Interviewer: Which surface of the target, a DUF3168 domain-containing protein, does this nanobody cover? Here are the sequences.

Target: MKSLTNELQYKIVQILRNDKDVQSFVDKRIFDQVPEDASFPYISIGSFDITTTPYDCFEIEDVSIQIDVWSRSVGFVEMREISHAVRHCLHNKDFELPNNAAILFIHQISRELRDPDGLTSHAALTFNAVVQIR

Starting nanobody: QVQLQESGGGLVQPGGSLRLSCAASGSTFNIIIMGWYRQVPGKERELVATINVFGDTKFADSARGRFTISRGNAKNTVYLQMNNLKPEDTAVYYCWSREFFRNGEATWGQGTQVTVSS

Here is the predicted structure of the unmutated complex.
Amino acid sequence: MKSLTNELQYKIVQILRNDKDVQSFVDKRIFDQVPEDASFPYISIGSFDITTTPYDCFEIEDVSIQIDVWSRSVGFVEMREISHAVRHCLHNKDFELPNNAAILFIHQISRELRDPDGLTSHAALTFNAVVQIR
Amino acid sequence: QVQLQESGGGLVQPGGSLRLSCAASGSTFNIIIMGWYRQVPGKERELVATINVFGDTKFADSARGRFTISRGNAKNTVYLQMNNLKPEDTAVYYCWSREFFRNGEATWGQGTQVTVSS
Repeated sequence: MKSLTNELQYKIVQILRNDKDVQSFVDKRIFDQVPEDASFPYISIGSFDITTTPYDCFEIEDVSIQIDVWSRSVGFVEMREISHAVRHCLHNKDFELPNNAAILFIHQISRELRDPDGLTSHAALTFNAVVQIR
Repeated sequence: QVQLQESGGGLVQPGGSLRLSCAASGSTFNIIIMGWYRQVPGKERELVATINVFGDTKFADSARGRFTISRGNAKNTVYLQMNNLKPEDTAVYYCWSREFFRNGEATWGQGTQVTVSS
């Protein structure tokens, strides 16, 4: 089997880069590895955790995915607008991977943080992907 | 929390048909699988049919070819169409669901009686 996490990451990046609301805030600034000179705002793709749970006759993988939103606008408004756009284009949406695997993304939780520098706002968005292997 | 309500059970003659419905309410967006088990008194619950969030289905051998399972447009309702019913299909039929984030636990309905008898 091909790497599920690599396929999911590629798919997530495609979805985010193709969404007009997300584009309006971050353009194509959606990173696996954030450049040192990255312009704000941007989105980074965090860690993936895979759990195999027996779901009565189906081969389903549960994947936990962190997506981070970074902003240096004053206050939390820009960060929250980007977070909303990310959730809107992923939450409760079905997609397919190339090898006939089906994906459903579900938003789990958002945490809002201010970095120690006092200038950077950060939202940590946790999604779960339900992946049916066919 | 998800709650499940079954309907559609009853008395039917051999060779007849029934359609069971199960409506889910509450936090239903986390439902991954819905389906039906049945239980004859004194025996353990046995799988009848399941359907996942993507529309894939599975059936027990005793149900294959005679029963079909489908989901409603809103995906919060599951239907079991039972055709060519036999006396051995007599049981209490339970709707159940599995949700992610509740690893290892199923939600069960109250059950609906199906009786196949002359």

Designer: It covers strands bearing target Leu104, Ile106, Val130 and Gln132, along with a loop that includes Tyr55, Asp56, Cys57 and Phe58. Numbering is sequential along each chain, not by an antibody scheme. All structures and outcomes here are computed predictions, not measurements.

Interviewer: What happens with I33V/K58Y?

Designer: This mutant is predicted to bind better and becomes the best design so far. In CDR1, Val33 keeps the isoleucine's packing against target Tyr55 and Phe58 but loses Ile60. In CDR2, Tyr58 still meets target Cys57, without the lysine's hydrogen bond to that backbone or its contact with target Phe58. These losses don't explain the gain, and neither mutation can be credited alone.

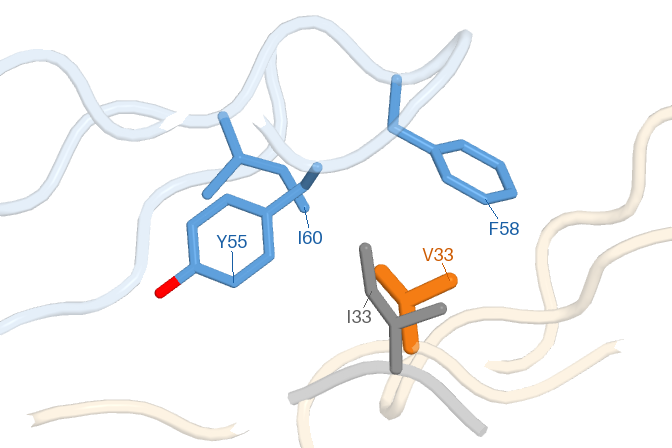
I33V beside target Tyr55, Phe58 and Ile60, with the old side chain gray, the new one orange and target residues blue. Dashes in these pictures mark polar contacts in a single prediction; the discussion ignores those that don't recur across predictions.

Interviewer: And adding N30W/R98Q?

Designer: The pair outperforms the best design so far in silico and is carried forward. In CDR1, Asn30 only grazes target Ile106, whereas Trp30 rests against it. In CDR3, Gln98 trades the arginine's salt bridge with target Asp56 for hydrogen bonds to the backbone of target Pro54 and Asp56, and stays against Tyr55. Binder Leu47 and Thr50 also gain contact with target Cys57. Covering a hydrophobic side chain and gripping the loop's backbone could both help.

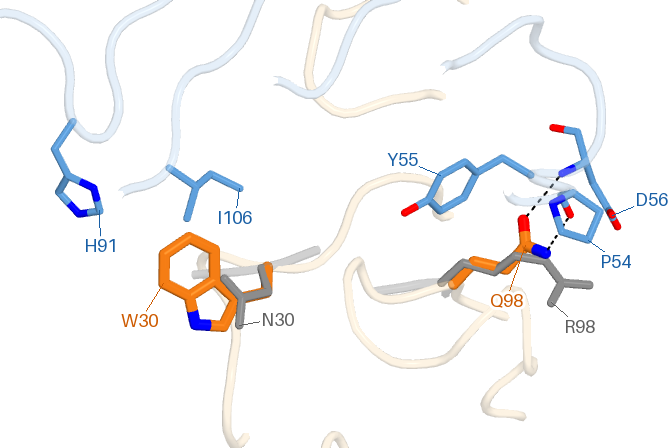
R98Q and N30W with target Pro54, Tyr55, Asp56, His91 and Ile106.

Interviewer: What does W30F do?

Designer: It is predicted to be neutral, so Trp30 stays. Phenylalanine keeps the contact with target Ile106 and also meets His91 and Asn92, suggesting that either aromatic ring can cover this spot.

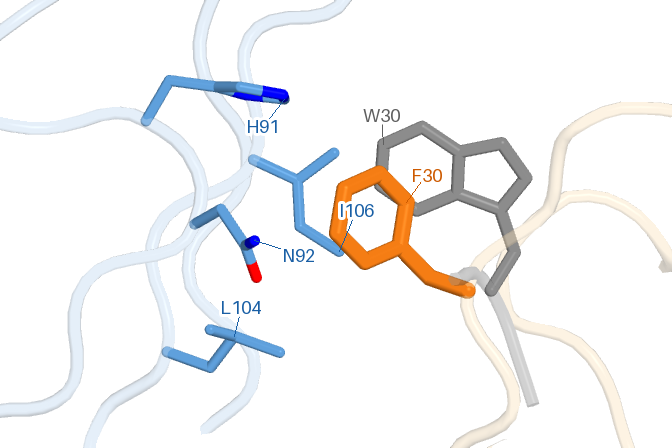
W30F near target His91, Asn92, Leu104 and Ile106.

Interviewer: How about N52D in CDR2?

Designer: That mutant is predicted to bind worse and is dropped. Like asparagine, aspartate lies against target Phe58 and hydrogen-bonds to Gln132. Binder Phe29 and Asp56 even gain contacts with target Asn92 and Gln132, respectively, so the contacts don't explain the result. A second negative charge near binder Asp56 may be costly.

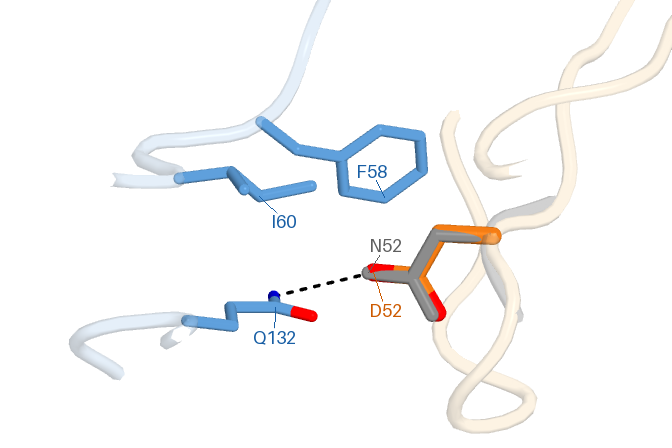
N52D with target Phe58, Ile60 and Gln132.

Interviewer: What comes of F54L/Y58F?

Designer: It underperforms in silico, and neither mutation is kept. Phe54 in CDR2 spans target Ala102, Ile103, Leu104, Val130 and Gln132, while leucine misses Ile103 and Val130. Phenylalanine at binder position 58 keeps target Cys57 and adds target Phe58. Poorer coverage of the strands is a plausible cause, though the mutations aren't separated.

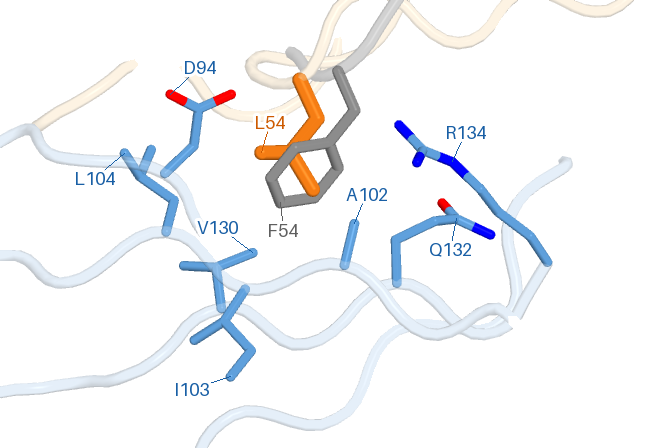
F54L among target residues including Ala102, Ile103, Leu104, Val130 and Gln132.

Interviewer: And D56S/N103L?

Designer: The combination is predicted to be deleterious and is set aside. Binder Asp56 in CDR2 forms a salt bridge with target Arg134. Serine stays against target Phe58 and hydrogen-bonds to Gln132, but cannot replace the charge. Binder Thr50 also loses target Cys57. Position 103 in CDR3 hardly reaches target Thr53 and Pro54 with either side chain, so the missing salt bridge seems the likelier cause.

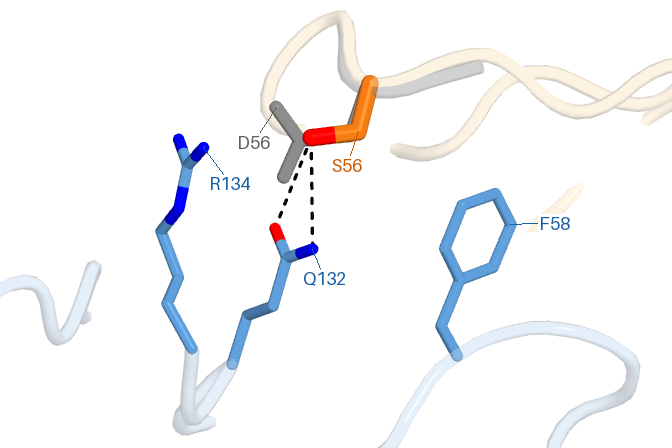
D56S with target Phe58, Gln132 and Arg134.

Interviewer: How does I51V/F54E fare?

Designer: It is predicted to bind far worse and is discarded. Beforehand, binder Ile51 just brushes target Phe58, while Phe54 covers the patch around target Leu104. The mutant cannot be placed reliably, so its contacts are unknown. Putting a charged glutamate on that largely nonpolar patch is probably unfavorable.

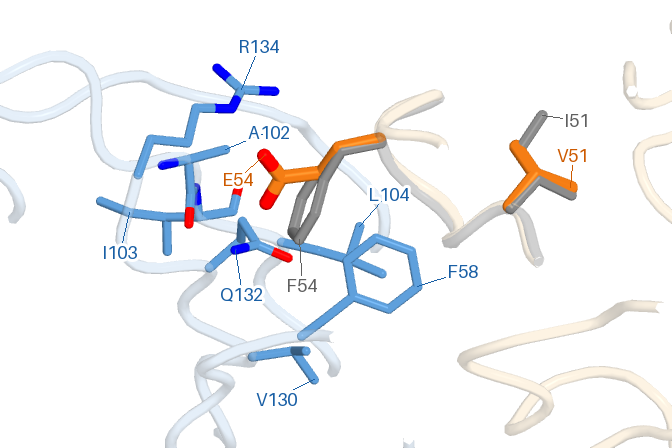
F54E and I51V laid onto the earlier design's pose, with target residues including Phe58, Leu104 and Val130.

Interviewer: What about F101N in CDR3?

Designer: This mutation is predicted to be beneficial and joins the best design so far. Phe101 leans on target Gln108, whereas asparagine only skims Tyr55 and Gln108. Binder Phe100 now packs against Gln108 and binder Asp56 gains a hydrogen bond to target Gln132, although Thr50 loses target Phe58. The neighboring ring may make Phe101 dispensable, leaving a peripheral position that suits a small polar residue.

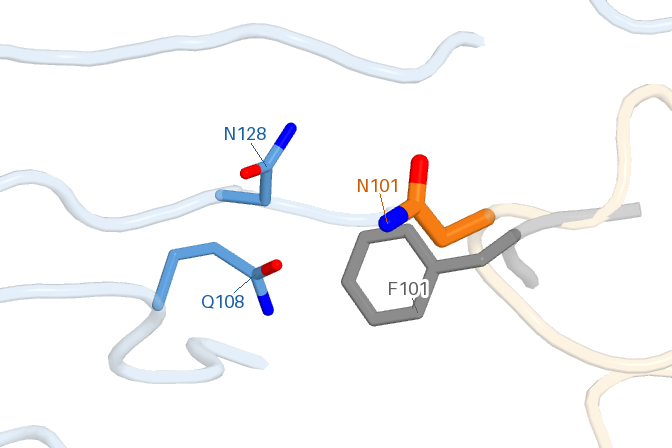
F101N beside target Gln108 and Asn128.

Interviewer: Where does F54I/Y58M lead?

Designer: It underperforms by a wide margin in silico and isn't kept. Binder Ile54 holds target Ala102, Ile103 and Gln132 but loses Leu104 and Val130. Met58 keeps target Cys57 and adds target Phe58. Elsewhere, binder Asp56 loses its bond to target Gln132, Lys75 its salt bridge with target Asp94, and Phe100 its contact with target Ile106. A branched side chain may be a poor substitute for the flat ring at position 54.

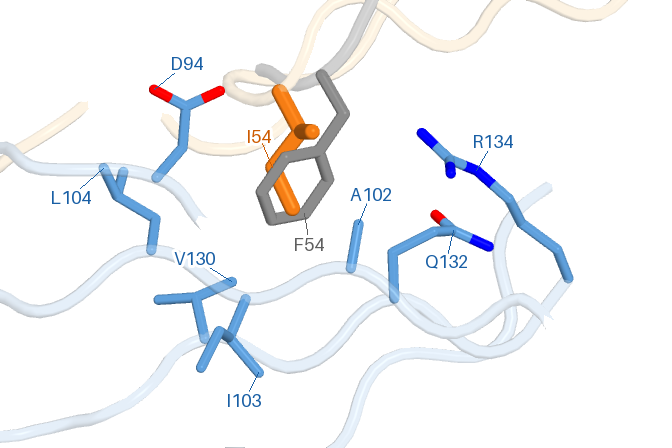
F54I with target residues including Ala102, Ile103, Leu104, Val130 and Gln132.

Interviewer: What is the prediction for D56H/Q98V?

Designer: The mutant is predicted to bind far worse, so both residues stay as they are. No dependable pose emerges. Histidine lacks the negative charge that pairs with target Arg134, and valine's side chain cannot make glutamine's hydrogen bonds to the target loop. Either loss could matter.

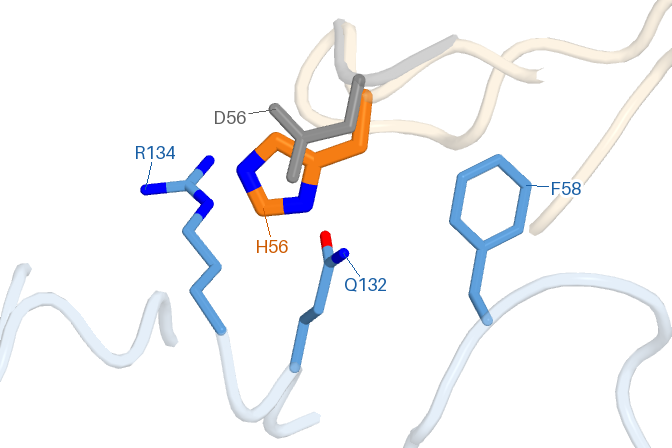
D56H laid onto the earlier design's pose, with target Phe58, Gln132 and Arg134.

Interviewer: And T57I by itself?

Designer: It performs about the same in silico, and Thr57 remains. Either side chain at this CDR2 position scarcely meets target Phe58. Contacts shift elsewhere, with binder Trp30 gaining a hydrogen bond to target Asn92 and binder Asp56 losing one to Gln132, but position 57 itself seems to contribute little.

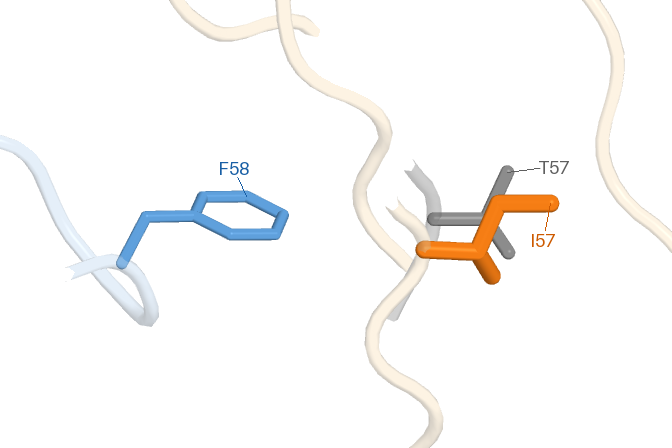
T57I next to target Phe58.

Interviewer: What about the combination V53H/D56S/T57I?

Designer: It is predicted to be strongly deleterious and is rejected. Its placement is too uncertain to show contacts. The mutations replace the valine resting on target Leu104 and again remove the charge facing target Arg134. Since T57I alone is neutral, suspicion falls on the other two.

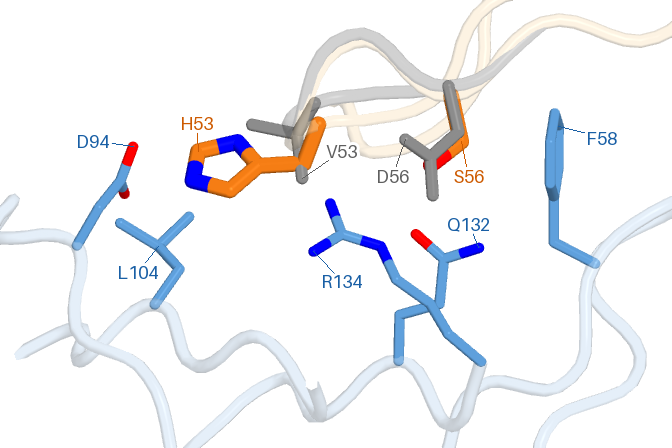
D56S and V53H laid onto the earlier design's pose, with target Phe58, Asp94, Leu104, Gln132 and Arg134.

Interviewer: How does I32L/F54M/D56F compare?

Designer: Far worse binding is predicted, with no trustworthy pose, and nothing carries forward. In the best design so far, Ile32 in CDR1 sits against target Tyr55, Ile60 and Val130. This mutant reshapes that side chain, removes the ring at binder position 54 and eliminates the partner of target Arg134, so the blame can't be assigned.

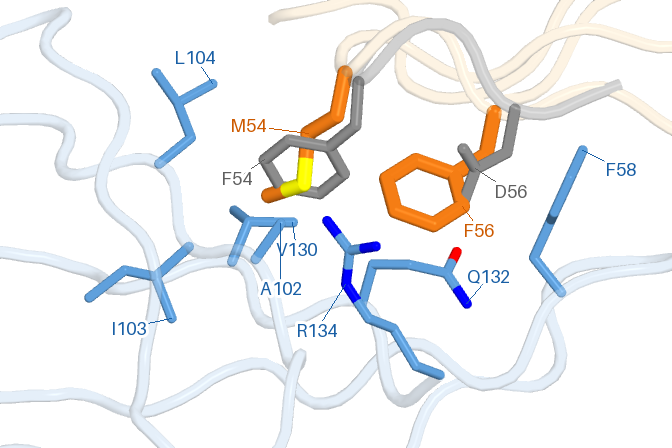
F54M and D56F with target residues including Phe58, Leu104, Gln132 and Arg134.

Interviewer: What does V33A do?

Designer: Alanine underperforms valine in silico, so Val33 stays. It keeps target Phe58 but no longer reaches Tyr55, and binder Lys75 loses its salt bridge with target Asp94. Binder Thr50 and Tyr58 gain contact with target Phe58, apparently without compensating. Alanine may be too short to bridge the two target rings as valine and isoleucine do.

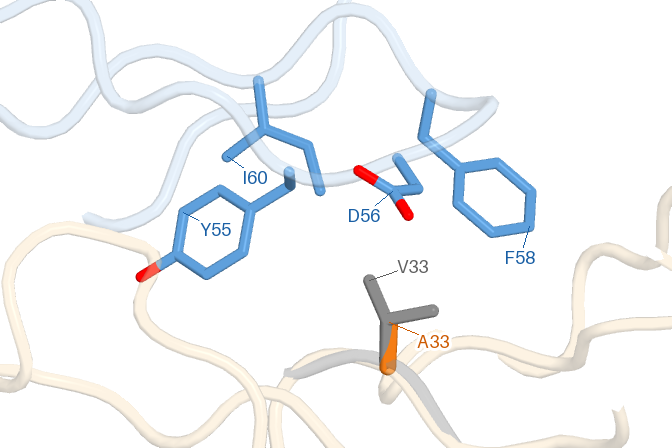
V33A with target Tyr55, Asp56, Phe58 and Ile60.

Interviewer: And I32Y/T50I/F100Y?

Designer: This mutant is predicted to bind far worse and is left behind. Before the change, binder Ile32 and Phe100 both lie against target Val130, Phe100 also covers Asp62, Ile106, Gln108 and Asn128, and Thr50 meets target Cys57. Larger side chains might crowd these sites, but without a credible pose that remains a guess.

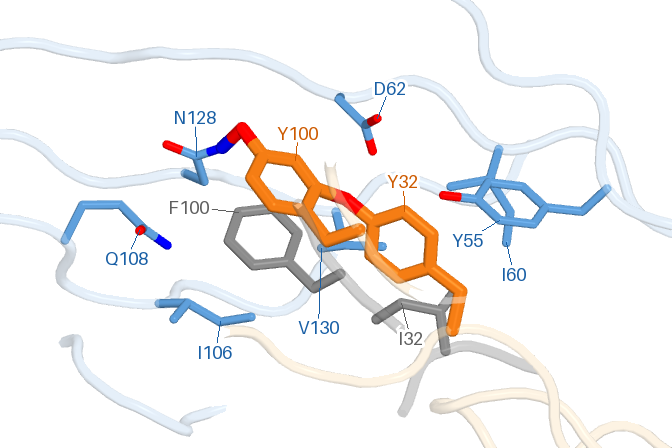
F100Y and I32Y with target residues including Tyr55, Ile60, Ile106 and Val130.

Interviewer: What happens with V53W/Y58A/E99W?

Designer: It is predicted to bind better, and all three mutations are kept. Trp53 retains valine's packing against target Leu104 and adds a hydrogen bond to Asp94, which its ring NH can donate. Ala58 largely withdraws from target Cys57, and position 99 in CDR3 only grazes target Tyr55 before and after. Binder Trp30 gains a hydrogen bond to target Asn92, and Thr50 regains target Phe58. Against that, binder Phe54 loses target Val130, Asp56 its bond to Gln132, and Lys75 its bridge to Asp94. Trp53 is a plausible contributor, but its effect isn't isolated.

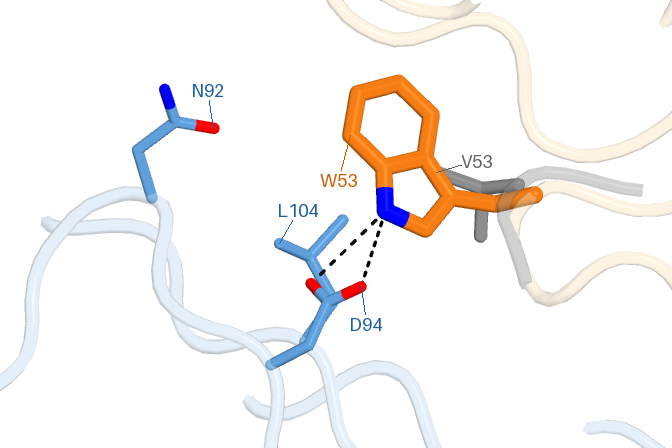
V53W beside target Asn92, Asp94 and Leu104.

Interviewer: Which design is best overall?

Designer: The one carrying N30W/I33V/V53W/K58A/R98Q/E99W/F101N. It is predicted to bind far better than the starting nanobody, and its interface is modelled with confidence.

Final sequence: QVQLQESGGGLVQPGGSLRLSCAASGSTFWIIVMGWYRQVPGKERELVATINWFGDTAFADSARGRFTISRGNAKNTVYLQMNNLKPEDTAVYYCWSQWFNRNGEATWGQGTQVTVSS

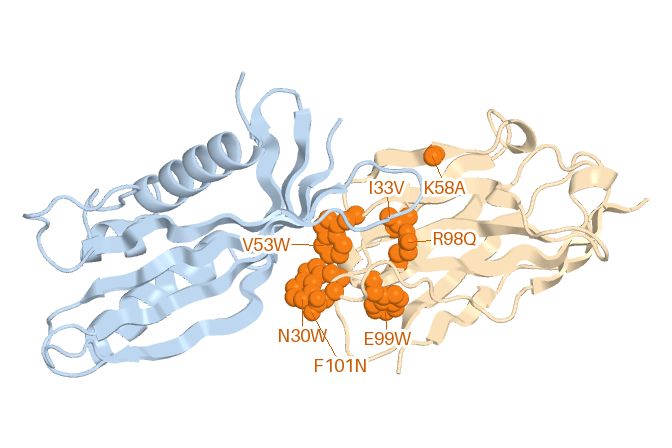
The whole final complex, with the target pale blue, the binder pale orange and side chains that differ from the start as orange spheres.

Interviewer: So what does this target want from a binder?

Designer: The predictions favor aromatic side chains over its strands: tryptophan or phenylalanine at binder position 30 on target Ile106, Trp53 and Phe54 around target Leu104, and Phe100 across target Ile106 and Val130. At the target loop, they favor medium-sized hydrophobic residues, Ile32 and Val33, against Tyr55, with Gln98 bonding to the backbone. They also favor a neutral Asn52 facing target Gln132 and an acidic binder Asp56 facing Arg134. Binder positions 57, 58 and 101 appear more forgiving.

The changes to avoid are aspartate at position 52, alanine at 33 and probably the loss of Phe54 or binder Asp56. Every mutant replacing either of those two underperforms in silico, although each carries other mutations too.